Side-chain replacements in a minibinder against endonuclease NucS

An exposed strand edge poses a mixed chemical problem: its backbone offers hydrogen bonds, while the surrounding side chains place nonpolar surface close to charges that are costly to strip of water. A 71-residue minibinder was modelled against such a site on endonuclease NucS from the DPANN group. Every structure and binding outcome described here was predicted by computation, and none was measured.

Target sequence: MLGLDDFRERFEQAISRNECAACFLSCEISYSGRAEAFLARGDRLIVLKADNTLQVHQPEGSAPVNYMKAGSSFSFSKLKSGALLLRCAHAREKEFLDVVVFAVHGFFSARLEDGQKLVLVGNEADMSDMIKQNPALIEDGFKPLSREEHTKVGFIDVFGYDERGNLVVVECKRYRASLAAVTQLRRYVEKIKKLRGVSKVRGVLAAPAVTKNALAHLHELGFEFVSVSPPKRLERYWKDQKSLGDF

Starting binder sequence: MRTLRELRRKAALTGRGDYVQIPKEFLTPDERARVRAIIAEALRIGDADIRDVYRRIAAVVGPENVLLRVN

Here is the predicted structure of the unmutated complex.
Amino acid sequence: MLGLDDFRERFEQAISRNECAACFLSCEISYSGRAEAFLARGDRLIVLKADNTLQVHQPEGSAPVNYMKAGSSFSFSKLKSGALLLRCAHAREKEFLDVVVFAVHGFFSARLEDGQKLVLVGNEADMSDMIKQNPALIEDGFKPLSREEHTKVGFIDVFGYDERGNLVVVECKRYRASLAAVTQLRRYVEKIKKLRGVSKVRGVLAAPAVTKNALAHLHELGFEFVSVSPPKRLERYWKDQKSLGDF
Amino acid sequence: MRTLRELRRKAALTGRGDYVQIPKEFLTPDERARVRAIIAEALRIGDADIRDVYRRIAAVVGPENVLLRVN
């Protein structure tokens, strides 16, 4: 069993070395910030991250019961009872979390270097660009407006004409579309009708999938759904970089 | 704006443990200072009974404004 002075030293070393640490502690906790809170004495997993994020986990549940943001600072003091006070402060956010440590069941630390860059896969802007480059994703003969002409209706993701010359408004979603997307498409179609002084404007919802109730509502309004998957930004990013297999 | 009922549902979903919590928006500055003093005393004791801490806090802010969870 690790002593309180040994725990303090290891915790301070982990901070100085930019390590992550897992601390299995018997402790009481107070928090002042978004709320005033007190956790009575109990066993917890306290996680320190390399950016000085601190998380408090109970033995169960998928989320921490509380946490302190990156950029927190730490200090230790000994209480009259002999317990060790760990104070975590984030002065800019006016948040404080005090951990009174009674016993240390375990401590592990390591320097963790991920090295991988987070790459987001697809977004709505990328999806509208993909459709403009390949209008047949919507339908044969669909002709998006020129860039200059589209600027005049910039609130719309994709706007153009069908083969017969009808105006077509396309609303893009990168994930399963809900009723909110149908409502948005309706608003834009009505706005275009007023702006152009026309009574007939087609509405198209372009998304990978649509909920059952959204599809029903879409059809009630005389609009159409087209299944379109968002572009794979990871594949474009990889095209510009060496393959991992080359190392 | 969150209601106390919504906060209680959220606390119930985050797991189990002995704690009390009072959202900042349910506190006047004087009440916040008094609650902080109660919590500071509990920390100094080092083995405070959560129900006693709750009772003392509830006396300051009213029981309807304090979230309590015990195992």

The binder's first strand paired with the target strand carrying E36 and F38, and its second and third helices lay against the same region. Each variant was made from the incumbent, the best design up to that point, and compared with it.

The first variant combined L13F, at a loop leucine with no steady target contact, and I22V, at a strand residue whose backbone paired with target E36. Predicted affinity rose sharply, and this became the incumbent. V22 kept the pairing, while F13 settled against target Y31, A37, F38, L39, V65 and N66, and binder A12 gained contacts with target Y31 and R34. The ring's coverage of a largely nonpolar patch was the likeliest explanation, although neither replacement was tested alone.

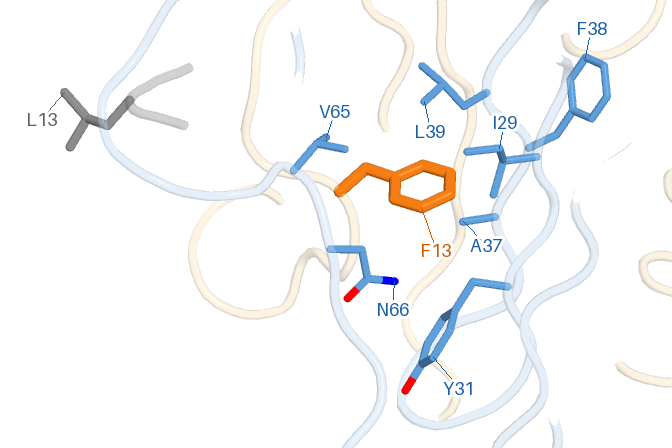
L13F near target Y31, F38, L39 and V65, with the old binder laid onto the new pose, the old side chain gray, the new one orange and target residues blue. In every panel, a dashed line is a polar contact in that particular model; the description keeps to bonds found in a majority of the models.

R16E and A48Y altered two binder loops. R16 had formed a salt bridge with target E60 and a backbone hydrogen bond to Q58, while A48 had touched target F38 and bonded through its backbone to E28. The variant ranked far lower. The salt bridge disappeared, as did contacts from binder A12 to target R34 and from binder A42 to target F38, although Y48 reached target E28, F38 and R41. Repulsion near E60 or crowding by the tyrosine could have been responsible.

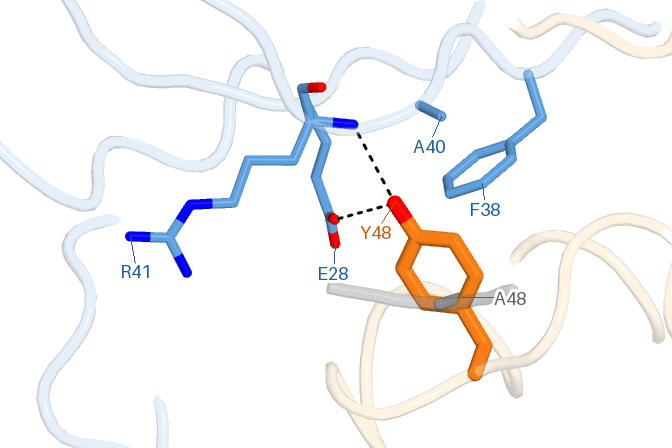
A48Y beside target E28, F38, A40 and R41.

In the second helix, R32K replaced an arginine that lay against target E36, formed a salt bridge with it and hydrogen-bonded to the backbone of G33. The replacement was predicted to be neutral and was not kept. Lysine retained only the packing against E36, suggesting that the polar contacts at this position were dispensable.

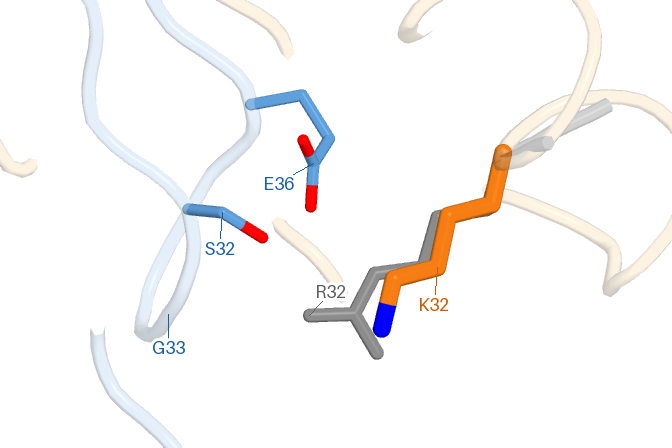
R32K with target S32, G33 and E36.

R16P changed the arginine that engaged target Q58 and E60, and L43S shortened a second-helix leucine resting on target E28, S30, F38 and V100. Together they lowered predicted affinity. Proline kept the bond to Q58 without the salt bridge, and serine offered only a hydrogen bond to S30. Lost nonpolar packing was a plausible cause, though proline may also have contributed.

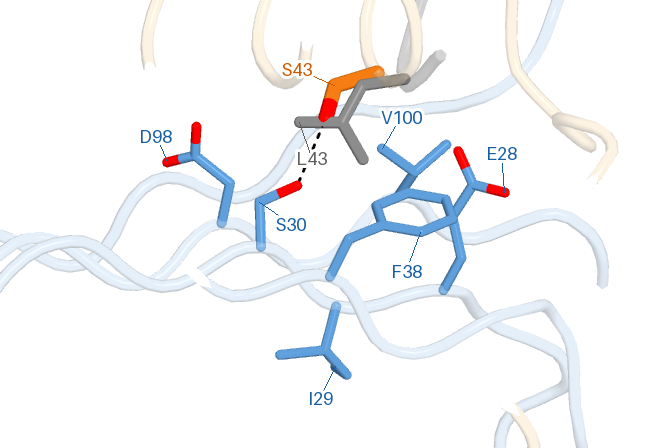
L43S among target E28, S30, F38 and V100.

D18S and L27M involved loop residues that, respectively, paired with the backbone of target A40 and leaned on target E36. The pair was predicted to be beneficial and was carried forward. Both new residues kept those contacts, and binder R36 stopped packing against target E36, so the contacts did not explain the gain.

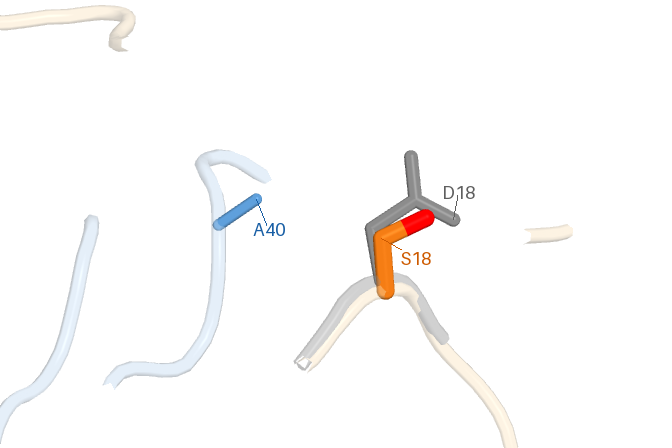
D18S next to target A40.

In the third helix, I50E replaced an isoleucine touching target F38 and A40. Predicted affinity fell. Glutamate kept only the A40 contact and the pose shifted, with binder Y19 gaining contacts and binder A12 leaving target Y31 and R34. A carboxylate was probably a poor cover for this nonpolar surface.

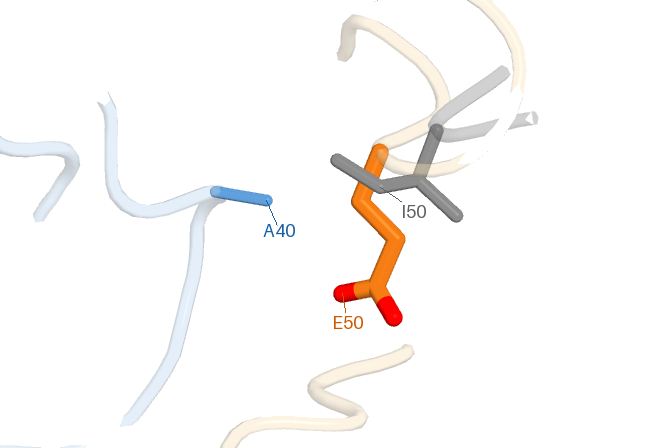
I50E near target A40, with the old binder laid onto the new pose.

A12Q was paired with R16H. The loop alanine had nestled against target Y31 and R34, bonding to R34 through its backbone, and the arginine had engaged target Q58 and E60. This variant ranked lower. Glutamine still touched Y31 and R34 and hydrogen-bonded to the latter, while histidine exchanged the E60 salt bridge for a hydrogen bond and packing. Binder T14 lost its backbone pairing with target V65, suggesting that one or both replacements disturbed the loop.

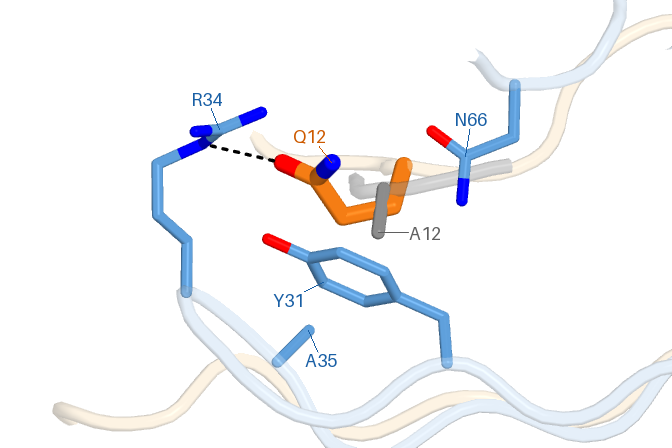
A12Q with target Y31, R34, A35 and N66.

L43M changed only the leucine lying on target E28, S30, F38 and V100. Predicted affinity rose, making this the incumbent. Methionine kept those partners and added target I29 and D98, and binder R36 again packed against target E36. The longer, flexible side chain apparently followed the strand surface more fully.

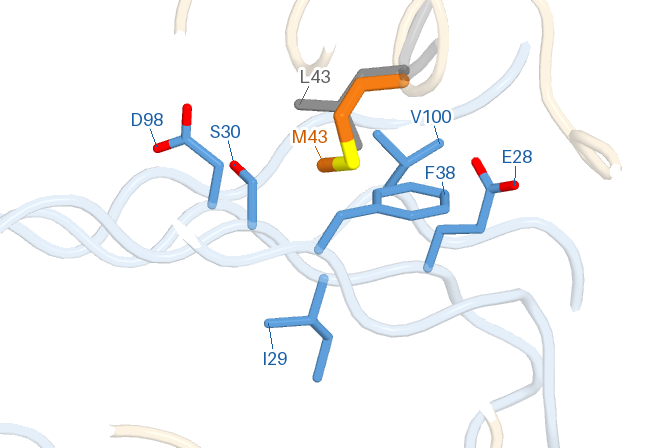
L43M among target E28, I29, S30, F38, D98 and V100.

A12K replaced the alanine beside target Y31 and R34, and was predicted to be deleterious. Lysine formed a salt bridge with target E95 and reached N66 and the Y67 backbone, but it lost the bond to R34 and brought a positive charge near that arginine. Binder F13 also lost contact with target V65. Repulsion and poorer loop packing may have outweighed the new interactions.

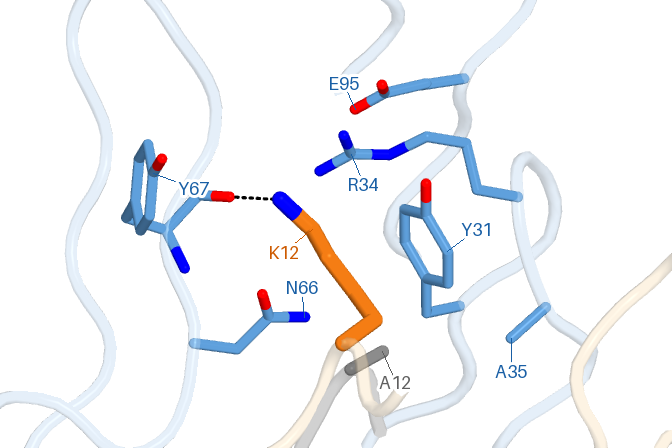
A12K near target Y31, R34, N66, Y67 and E95.

R36P replaced a second-helix arginine that hydrogen-bonded to target S32 and made both packing contact and a salt bridge with target E36. Predicted affinity fell steeply. Proline kept only the packing, binder R32 lost its hold on target G33 and E36, and binder D47 came near the like charge of target E28. Since proline lacks the amide hydrogen that a helix uses, distortion probably compounded the loss of arginine.

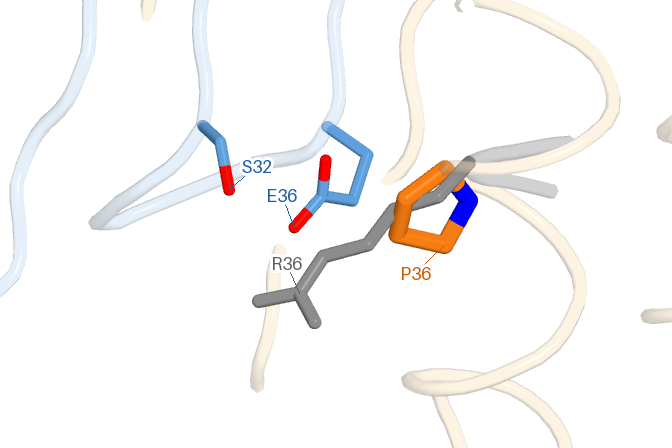
R36P beside target S32 and E36.

T14R altered a loop threonine whose backbone paired with target V65. The ranking was essentially unchanged, and the incumbent stayed. Arginine made the same backbone bond and added nothing, consistent with a position that contributed mainly through its main chain.

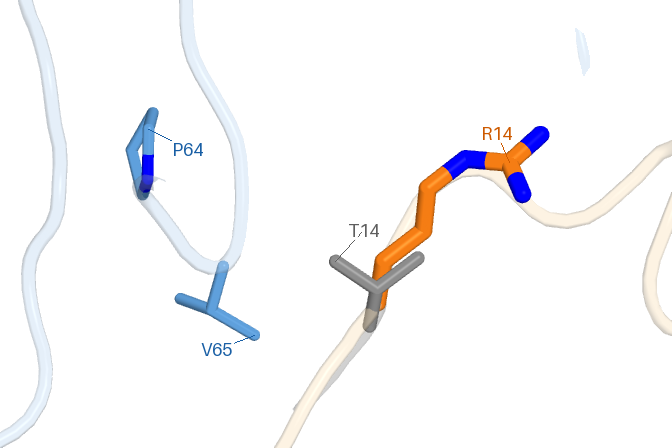
T14R alongside target P64 and V65.

S18L replaced the serine paired with the backbone of target A40. It ranked below the incumbent. Leucine lost that bond and only grazed target F38 and L39. Binder G17 and Y19 gained contacts, but binder A12 parted from target Y31 and R34. Both aspartate and serine had supported the pairing, so a small polar residue may better suit the entry to this strand.

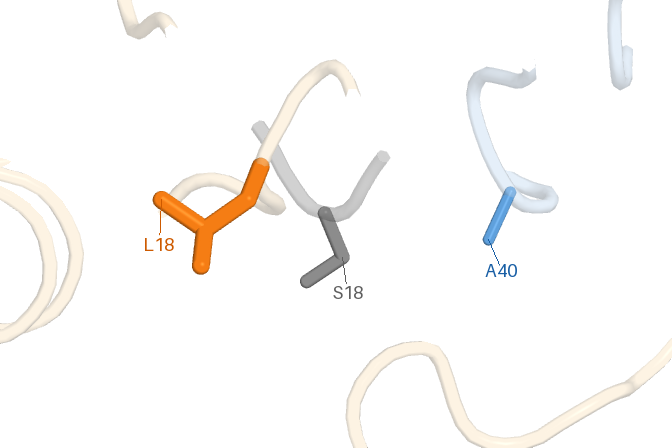
S18L next to target A40.

R16H and R36L removed two arginines, the first engaging target Q58 and E60, the second target S32 and E36. The combination was predicted to be deleterious. Histidine kept the backbone bond to Q58 and leucine still touched E36, but both salt bridges and the S32 bond vanished, along with the bond from binder R32 to target G33. These polar losses probably mattered, though their shares could not be separated.

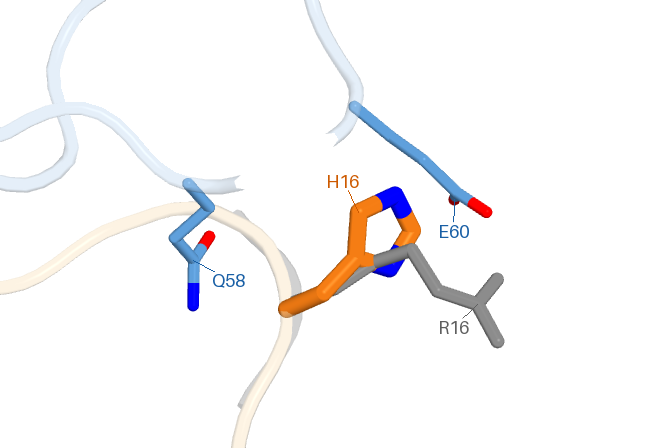
R16H with target Q58 and E60.

R16G removed the side chain that bridged to target E60, while E31Q changed a second-helix residue with no steady target contact. Predicted affinity held about level, and neither was retained. Glycine preserved the backbone bond to target Q58, and Q31 remained unengaged. Unless the replacements offset each other, the E60 salt bridge contributed little, and its loss alone would not explain the earlier declines involving position 16.

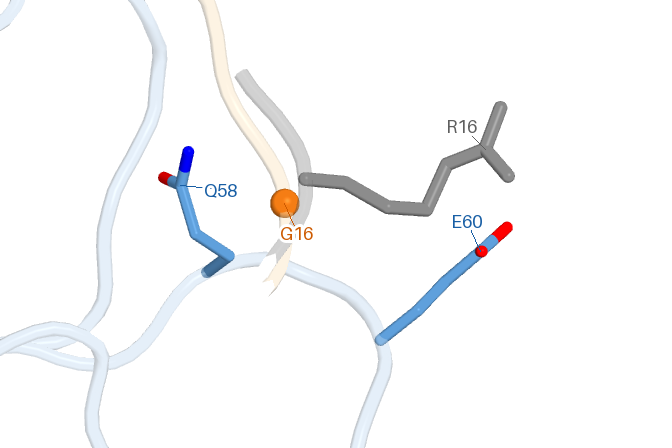
R16G near target Q58 and E60.

R32S and R36P replaced both arginines that bridged to target E36 and bonded, respectively, to target G33 and S32. The variant ranked far below the incumbent. The new serine made no steady contact, proline merely rested on E36, and binder T14 lost its pairing with target V65. R36P alone had already caused a large predicted fall, so no extra cost could be assigned to R32S.

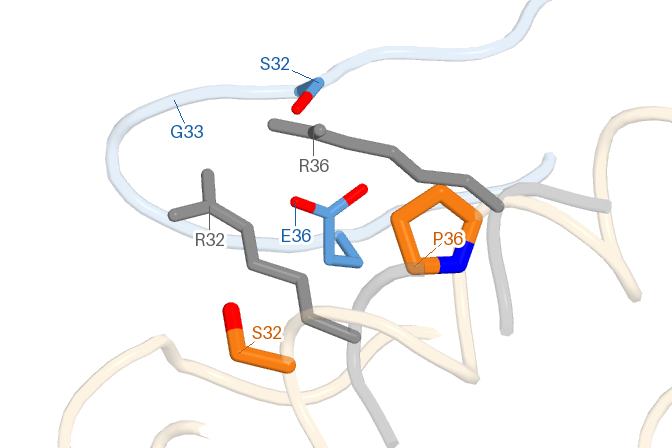
R32S and R36P beside target S32, G33 and E36.

S18L, at the serine paired with target A40, was combined with M43R, at the methionine spanning target E28, I29, S30, F38, D98 and V100. A large fall in predicted affinity followed. Leucine again lost the backbone pairing, and binder A12 again left target Y31 and R34. Arginine bonded to target S30, formed a salt bridge with D98 and touched V100, but gave up E28, I29 and F38 and approached the positive target R87. The fall exceeded that for S18L alone, suggesting that the salt bridge did not repay the repulsion and lost packing.

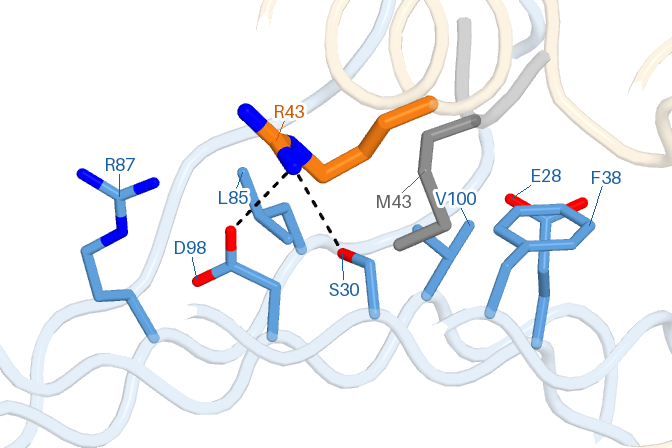
M43R among target S30, F38, R87, D98 and V100.

The best design overall carried L13F, D18S, I22V, L27M and L43M. It ranked far higher than the start, and its interface was predicted with confidence.

Final binder sequence: MRTLRELRRKAAFTGRGSYVQVPKEFMTPDERARVRAIIAEAMRIGDADIRDVYRRIAAVVGPENVLLRVN

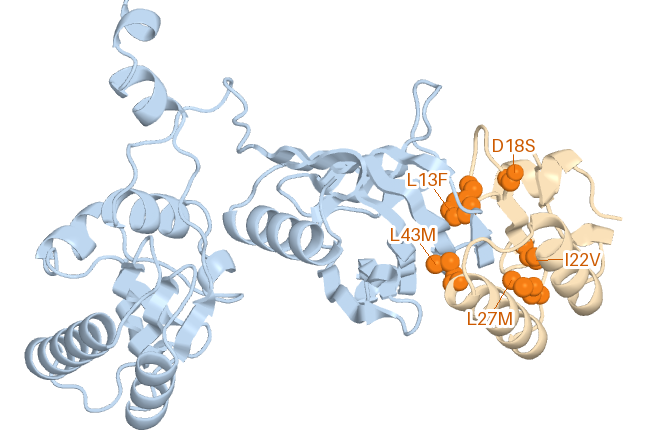
The final complex, with the target pale blue, the binder pale orange and side chains that differ from the start as orange spheres.

The predictions favored a binder that paired its backbone with the target, through positions 18, 20, 22 and 24 against target A40, F38, E36 and R34, and covered the neighbouring nonpolar surface. That cover came from phenylalanine at binder position 13, methionine at 43 and isoleucine at 50, with I39, A42, A48 and V53 also gathered around target F38. The preferences at 43 and 50 had support from single replacements, whereas F13 was introduced only with V22, and S18 only with M27.

Around this core, the predictions favored alanine at binder position 12, a small polar residue at 18 and arginine at 36 facing target S32 and E36. Positions 14, 16 and 32 appeared more tolerant, accepting arginine, glycine and lysine, respectively. The rankings argued against proline at 36, long polar side chains at 12, leucine at 18, charge at 43 or 50 and, less certainly, serine at 43 or a bulky ring at 48. New salt bridges brought no predicted benefit where they came with disturbed packing and a like charge nearby.